Q: The target is a cupin from Enterobacterales, with this sequence: MYRDIYFFDGRSVIRNFQDEYDNLVTFGFMVKGKYRWLAETTEHFRIYSGEAYFIIEGKRTLVQSGDEIIVPKNLTFEVEVTEHLDYRCFYD

The starting binder is this nanobody: QVQLVESGGGLVQAGDSLRLSCAASGRTLSNYTVAWFRQAPGKEREFVAAIVWSSGTTYYADSVRGRFTISKDNAKNTVNLRMNSLKSEDTAIYYCAARFYGHFYDYNDENDYNYWGQGTQVTVSS

Co-folded model of the target and the binder:
């Protein structure tokens, strides 16, 4: 398993892994606040804990623990985190 | 352990075309975004182009858009940069770089790229 870690302004971290089938998995954490991200591929967010609104193409969607949300590829999207967000991200 | 090796650099005349290749070994590039950066003498390293391997999505710096084309070759595990209509300001060392794709602030921040080739010199004479 190969691992990379990235810090974003001291308020978000991602850790990237490859599973046994060489699929990329991201373990991410965002503290309360507002974020603007680029999705280079379709991203499947699975929320482990916390609460946030995802703003995707103008649509604002609440996600909480246990929820999933998909962000289309080649898209800038926003995340408004209201409770520190612990999540996993999977890719098509 | 992805190792990246650039090739195809050289001396050309303004207006010429040149093709750079970035060959990857150790792992396939299927989970990676691969980019070209360049550094001219006395200047900061700058983004040129990127390709997201899985989707084929490409990004270009404004200074090269319409002249340069980034592409991939799945069979050879290689990323190519076709450079047309070369100008003297394109003179630089060209570096291939890679990172896992995912959500980042942008595609063009060299600090997000973990793996780097040794670079290949492109010199465009007037």
């Amino acid at each position: 398993m190969y691992r990379d870690i990235y810090f974003f302004d001291g308020r978000s971290v991602i850790r990237n892994f490859q599973d046994e089938y060489d699929n990329l998995v991201t373990f991410g954490f965002m503290v309360k606040g507002k974020y603007r991200w680029l999705a280079e591929t379709t991203e499947h967010f699975r929320i482990y804990s916390g609460e946030a609104y995802f703003i995707i193409e103008g649509k604002r969607t609440l996600v909480q623990s246990g929820d999933e949300i998909i962000v289309p590829k080649n898209l800038t999207f926003e995340v408004e985190v209201t409770e520190h967000l612990d999540y996993r991200c999977f890719y098509d | 352990q992805v190792q990246l090796v650039e090739s195809g650099g050289g001396l050309v005349q303004a207006g010429d075309s040149l093709r750079l290749s970035c060959a990857a070994s150790g792992r396939t590039l299927s989970n990676y975004t691969v980019a070209w950066f360049r550094q001219a003498p006395g200047k900061e390293r700058e983004f040129v182009a990127a390709i997201v391997w899985s989707s084929g999505t490409t990004y270009y710096a404004d200074s090269v858009r319409g002249r340069f084309t980034i592409s991939k070759d799945n069979a050879k595990n290689t990323v190519n940069l076709r450079m047309n209509s070369l100008k003297s300001e394109d003179t630089a060392i060209y570096y291939c770089a890679a990172r896992f794709y995912g959500h980042f602030y942008d595609y063009n921040d060299e600090n997000d790229y973990n793996y780097w080739g040794q670079g290949t010199q492109v010199t465009v004479s007037s």

A: All structures here are computed rather than measured, as is each verdict on whether a mutation strengthens, weakens or maintains binding.

Q: What does G102L do in the binder's CDR3?

A: The glycine only grazes target L38, E40, E43 and Y91. Leucine is predicted to impair binding. It rests against target Y6, N16 and Y91, but binder F100 loses contact with target N16, and binder H103 with target F77. A side chain here probably crowds its neighbours out of position.

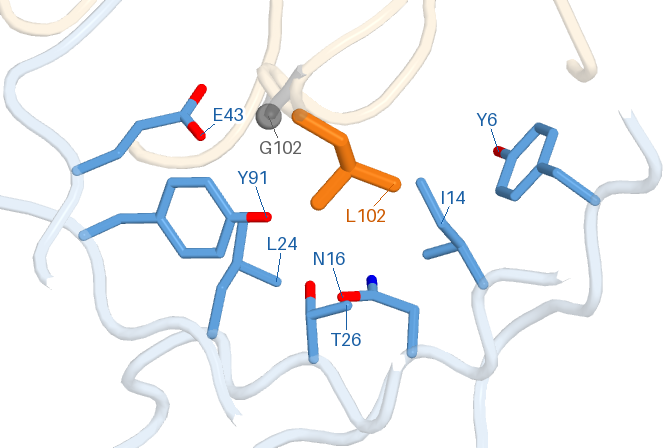
G102L is shown with the old side chain in gray, the new one in orange and target residues, including Y6, N16 and Y91, in blue. Each close-up shows one of several predicted models, with close polar atoms joined by dashes; some don't hold up in repeat predictions, and the text doesn't count them.

Q: What about D106T, further along that loop?

A: The aspartate brushes target L38, and the mutation is predicted to be harmless but no help. Threonine finds no lasting contact. Binder F104 and Y105 lose hydrogen bonds to target L38 and D9, while binder S54 and S55 gain bonds to the target backbone, which may compensate. The parent sequence stays as it is.

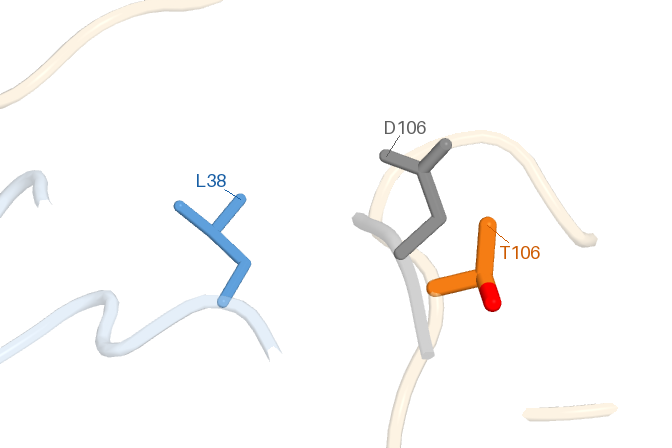
D106T is shown beside target L38.

Q: And S54A, in CDR2?

A: This serine makes only slight contact with target T41. Binding is predicted to be about unchanged. Alanine has no steady partner, and binder N31 and H103 slip from target L24 and F77. The hydroxyl seems dispensable, but the mutation is not kept.

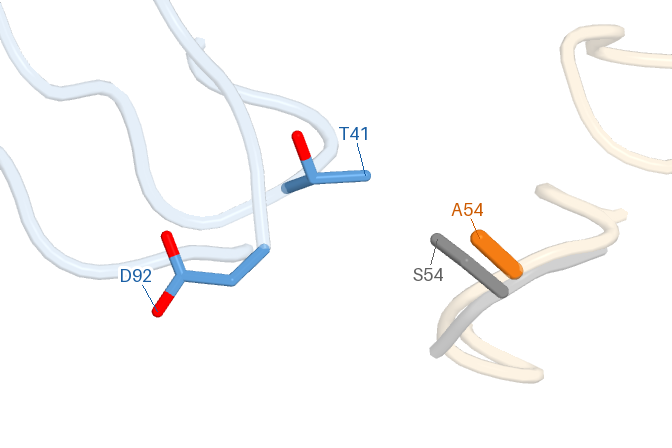
S54A appears with target T41 and D92.

Q: Does it matter if D112N removes a charge from CDR3?

A: The aspartate lies at the edge of target Y6, and replacing it is predicted to be harmless. Asparagine touches that ring just as lightly, and the backbone of binder G102 gains a hydrogen bond to target E40. The charge appears unnecessary, though with no gain the parent sequence stands.

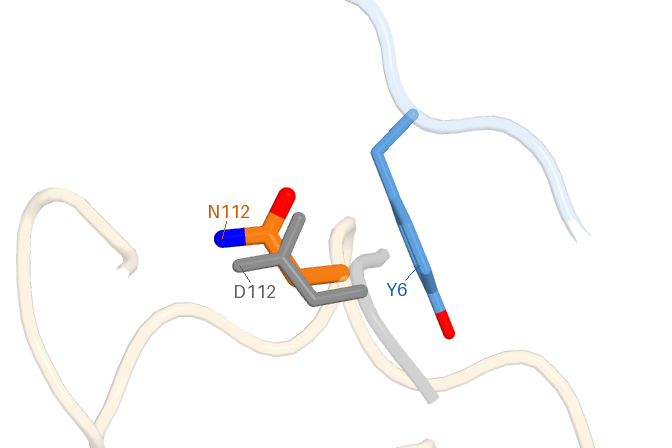
D112N is drawn next to target Y6.

Q: How does V52L fare in CDR2?

A: Valine sits against target E40. This variant is predicted to impair binding severely. Leucine still meets E40, but over in CDR1, binder R27 loses its hydrogen bond to target Q18, and binder N31 lets go of target D22 and L24. The longer side chain may shift how the whole nanobody sits.

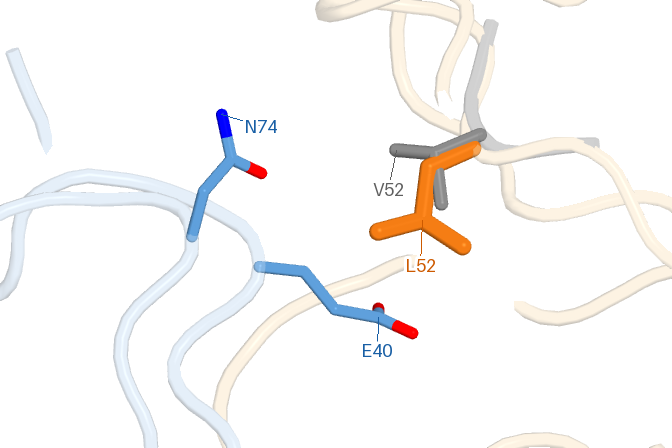
V52L is shown near target E40 and N74, with the old binder laid onto the new pose.

Q: What happens with R27S in CDR1?

A: The arginine donates a hydrogen bond to target Q18. Serine is predicted to be harmless, with no advantage, and is not adopted. It only skims target R3, against which binder F100 now packs. The bond to Q18 probably contributes little, or the new packing offsets its loss.

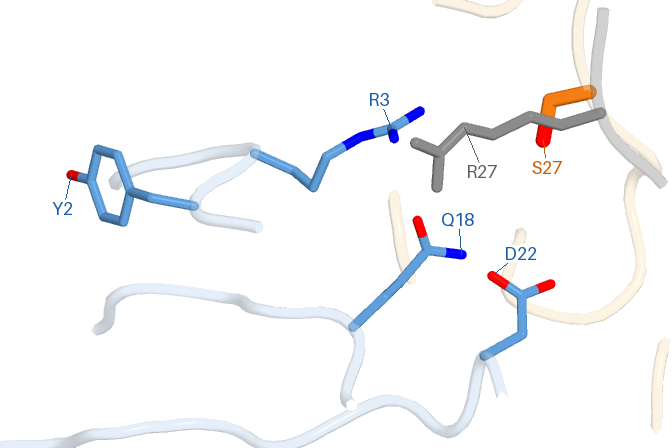
R27S is shown among target Y2, R3, Q18 and D22.

Q: Back in CDR3, what does D112E do?

A: The aspartate has only its faint contact with target Y6. Glutamate is predicted to be very harmful. It brushes target Y6 and F8, and binder F104 loses its packing on both rings, touching target E40 instead. Since asparagine is tolerated here, the likely problem is the extra length, which may disturb this aromatic cluster.

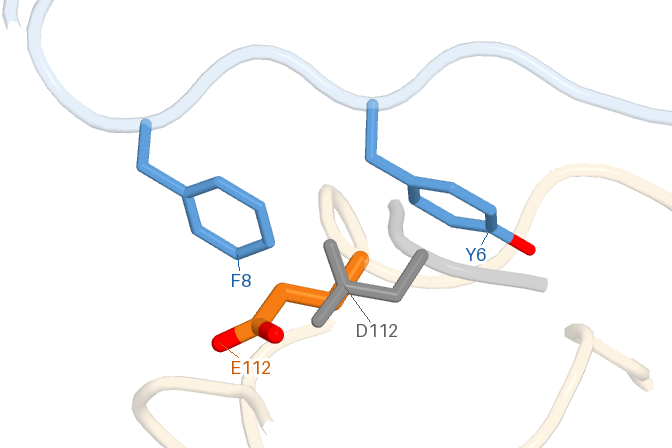
D112E appears beside target Y6 and F8.

Q: And Y115R, at the end of CDR3?

A: The tyrosine scarcely reaches target Y2 and D4. Arginine is predicted to improve binding, so this variant becomes the parent sequence. The new side chain lies near target R3, a like charge that would not explain a gain. However, binder N114 acquires a hydrogen bond to target D4, so better engagement of that acidic residue may be the reason.

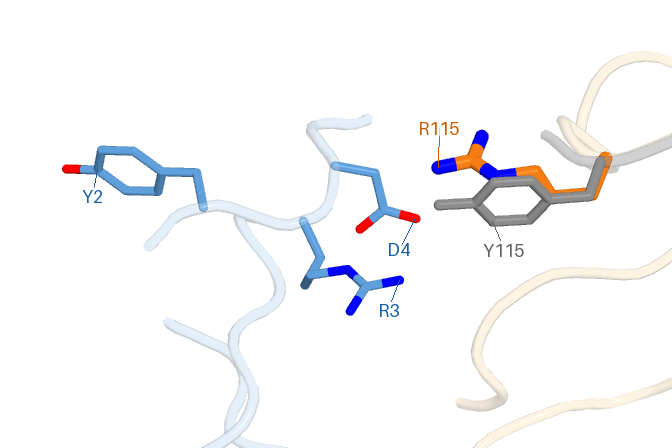
Y115R is drawn with target Y2, R3 and D4.

Q: What does G102P do on that background?

A: The CDR3 glycine lies lightly against target L38, E40, E43 and Y91. Proline is predicted to impair binding greatly. The modelled complex is too uncertain for its contacts to be trusted. Taken with leucine, the result suggests that the loop needs the small size or backbone freedom of glycine.

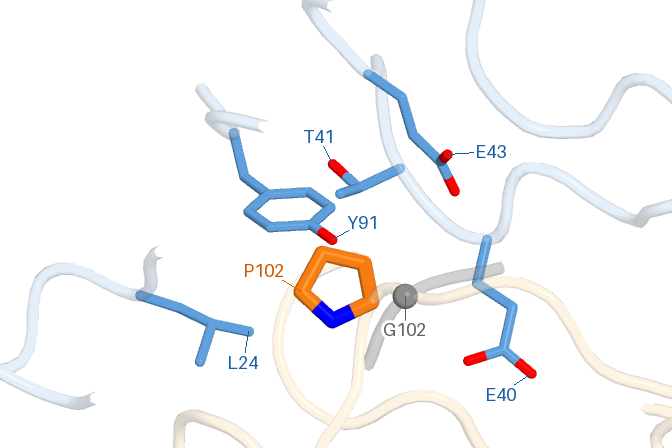
G102P is shown with target L24, E40, T41, E43 and Y91.

Q: How about exchanging one ring for another with Y59H?

A: This CDR2 tyrosine hydrogen-bonds to target N74, and the mutation is predicted to be harmful. Histidine keeps no stable contact, probably because it cannot reach as far as the tyrosine hydroxyl. Binder T57 picks up a bond to N74, and binder Y101 and G102 engage target E40, apparently without making up the loss.

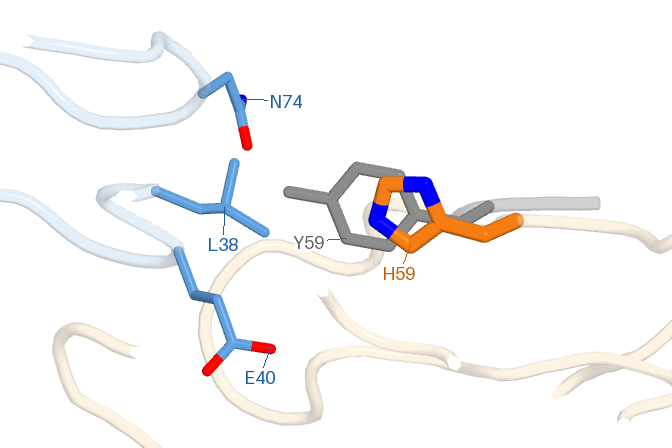
Y59H appears with target L38, E40 and N74.

Q: What is the effect of T33Q in CDR1?

A: Threonine both packs against target E40 and hydrogen-bonds to it. Glutamine is predicted to be strongly harmful. Yet it keeps both interactions, while binder D112 loses a backbone bond to target Y6 and binder R115 gains a salt bridge to target D4. These contacts do not explain so large a drop.

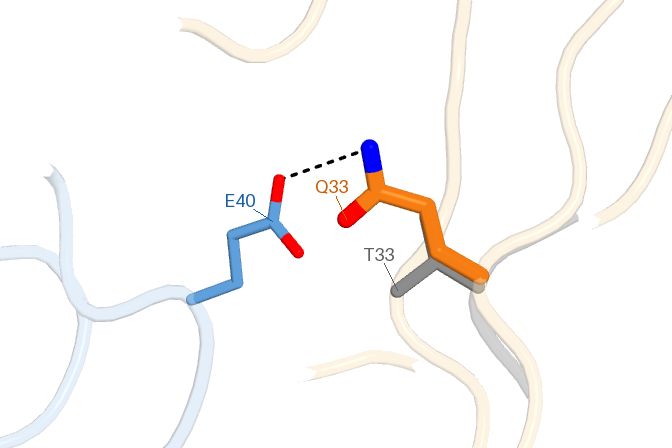
T33Q is shown next to target E40.

Q: And D106N in CDR3?

A: The aspartate has a glancing contact with target L38. Binding is predicted to stay much the same, so the mutation is left behind. Asparagine meets L38 just as lightly, and binder H103 loses contact with target F77. With threonine also tolerated, this position seems not to need a charge.

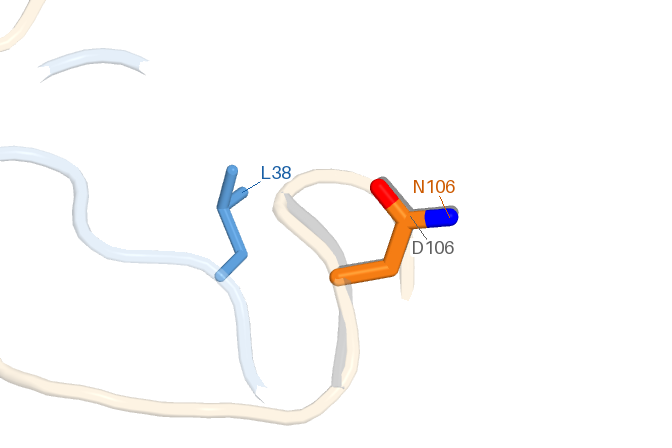
D106N is drawn beside target L38.

Q: What does F100H do in the same loop?

A: In the parent sequence, phenylalanine lies against target R3, D4, N16, Q18 and L24. Histidine is predicted to be helpful and is carried forward alongside Y115R. It packs against target D4, Y6 and L24, and hydrogen-bonds to N16 through its side chain and to Y6 through its backbone. Binder R99 and N114 now pack against target Y6, although binder D112 and N114 lose their bonds to it, and binder G102 pairs backbone to backbone with target E40. A smaller ring that can hydrogen-bond probably suits this largely polar patch and lets the loop settle closer.

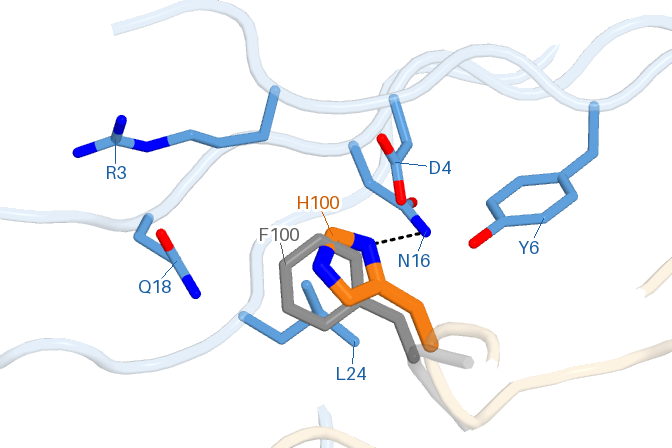
F100H is shown among target R3, D4, Y6, N16, Q18 and L24.

Q: What if R115F puts a ring back at the end of CDR3?

A: In the new parent sequence, the arginine forms a salt bridge with target D4. Phenylalanine is predicted to impair binding sharply. It merely grazes target Y2, and binder H100 loses its packing on target D4 and its backbone bond to target Y6. Arginine outperforms both aromatic residues here, plausibly because its charge complements D4.

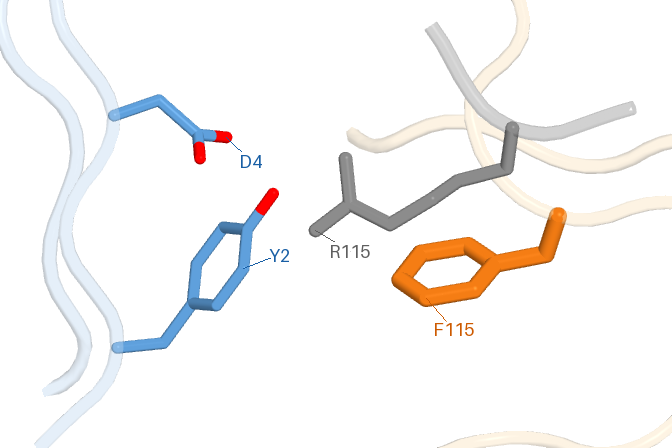
R115F appears with target Y2 and D4.

Q: How does H103A turn out?

A: This CDR3 histidine nestles among target W37, E43, F45, F77, Y87 and C89, with hydrogen bonds to E43 and Y87. The mutation is predicted to be very harmful. Alanine retains only the contact with W37, and binder Y59 and G102 lose bonds to target N74 and E40. A methyl group presumably leaves the pocket mostly empty and its polar groups without a partner.

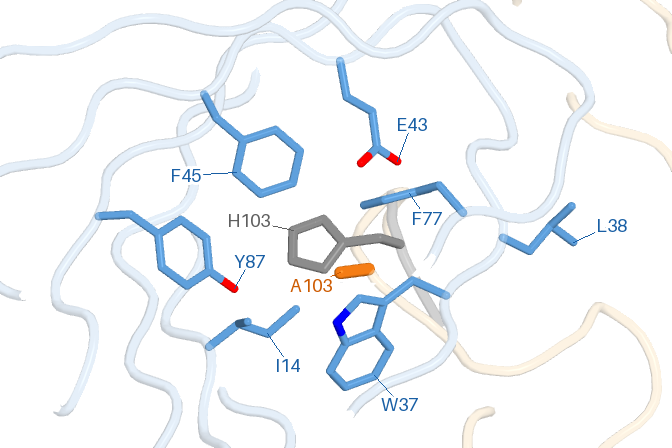
H103A is drawn with target residues including W37, E43, F45, F77 and Y87.

Q: And H103R at the same position?

A: The histidine again starts in its aromatic pocket, bonded to target E43 and Y87. Arginine is predicted to impair binding, though less drastically than alanine. It forms a salt bridge with E43 and lies against target F8, I14, W37, F45 and Y87, but lacks the bond to Y87 and the contacts with F77 and C89. Binder H100 also loses its backbone bond to target Y6. The charge seems to suit the pocket better than the long, flexible shape does.

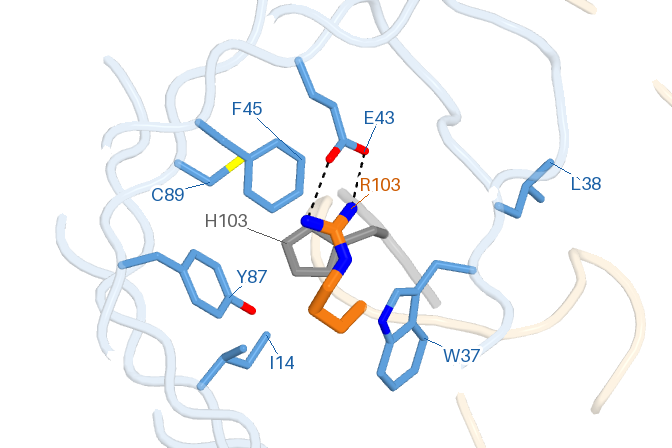
H103R is shown with target residues including I14, W37, E43, F45 and Y87.

Q: What comes of N31F in CDR1?

A: The asparagine hydrogen-bonds to the backbone of target D22 and leans on target L24. Phenylalanine is predicted to be highly harmful. It touches both residues, but its ring cannot make that bond. Binder R27 loses its bond to target Q18, and binder H100 trades packing on target D4 and Y6 for contacts that include Y2 and Q18. The bulk probably displaces the neighbouring CDR3.

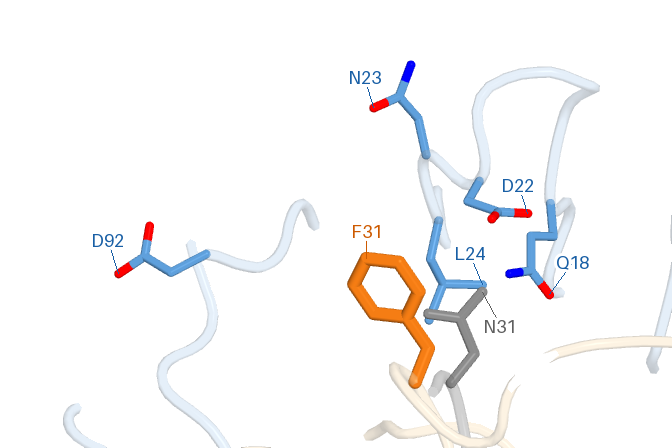
N31F appears among target Q18, D22, N23, L24 and D92.

Q: What about S55T in CDR2?

A: The serine is only marginally in contact with target E40 and K73. Threonine is predicted to be harmless but no better, and is not retained. It packs against target T41, while binder T33 loses its packing on target E40, which may amount to an even trade.

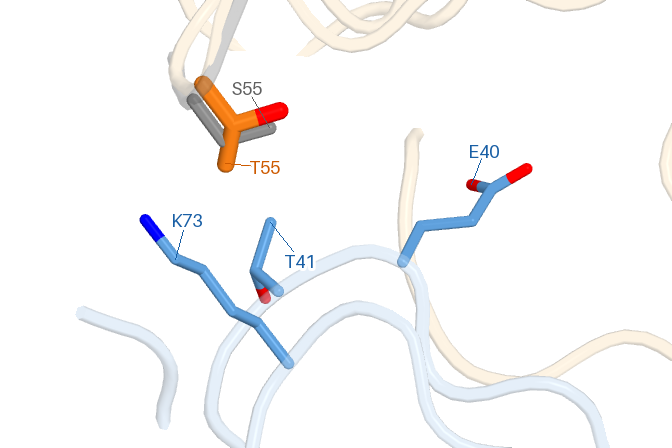
S55T is drawn with target E40, T41 and K73.

Q: And H100R in CDR3?

A: The histidine rests on target D4, Y6 and L24, with hydrogen bonds to Y6 and N16. Arginine is predicted to impair binding severely. It makes a salt bridge with target D4 and bonds to target Y2 and Q18, but binder R99 comes off target Y6, and binder G102 and H103 lose backbone bonds to target E40 and E43. Accommodating the long side chain likely pulls the loop from its seat.

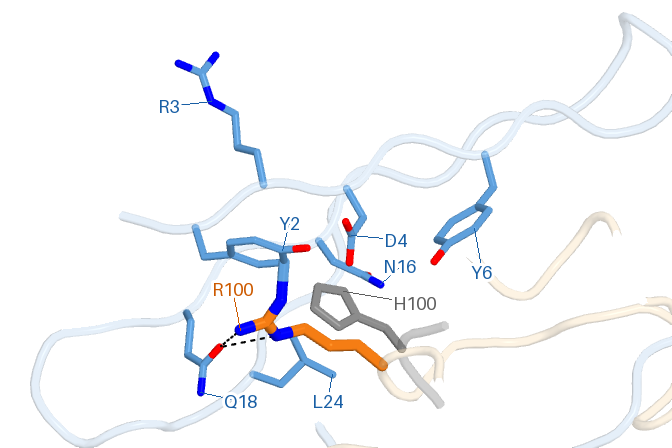
H100R is shown with target residues including Y2, D4, Y6, N16 and Q18.

Q: Which design comes out best overall?

A: The variant carrying Y115R and F100H is predicted to improve binding greatly over the start, and its interface is modelled with confidence. Its sequence is: QVQLVESGGGLVQAGDSLRLSCAASGRTLSNYTVAWFRQAPGKEREFVAAIVWSSGTTYYADSVRGRFTISKDNAKNTVNLRMNSLKSEDTAIYYCAARHYGHFYDYNDENDYNRWGQGTQVTVSS

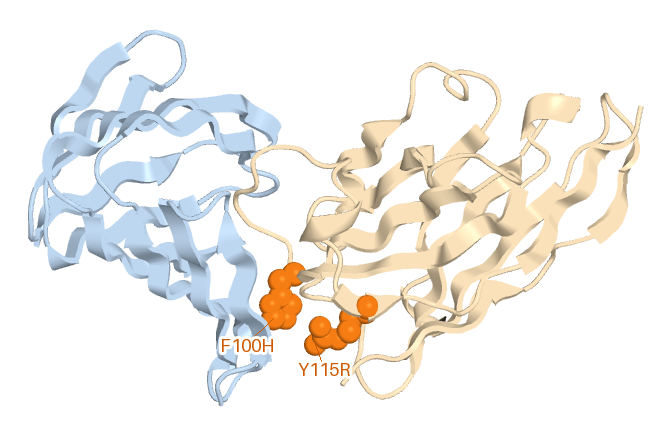
The whole final complex is shown with the target in pale blue, the binder in pale orange and the side chains that differ from the start as orange spheres.

Q: What does this target want from a binder?

A: The predictions favor a closely seated CDR3. Binder H103 fills an aromatic pocket while bonding to target E43 and Y87, and position 102 does best as glycine. Position 100 prefers a compact polar ring near target Y6 and N16, and position 115 a positive side chain near target D4. Binder F104 and Y105 cover target Y6, F8 and W37, and binder R99 pairs with target E40, although no variant tests these three directly.

Outside CDR3, the predictions favor short side chains, T33 and V52, against target E40, a small hydrogen-bonding N31 at the backbone of target D22, and Y59 reaching target N74. Binder positions 27, 54, 55 and 106 accept the small replacements tried, without benefit.

The changes to avoid are added length or bulk at binder positions 31, 33, 52, 102 and 112, arginine at 100 or 103, an aromatic ring at 115, and an emptied pocket at 103. Even a variant with a new salt bridge can be predicted to bind worse when the surrounding loop loses its contacts.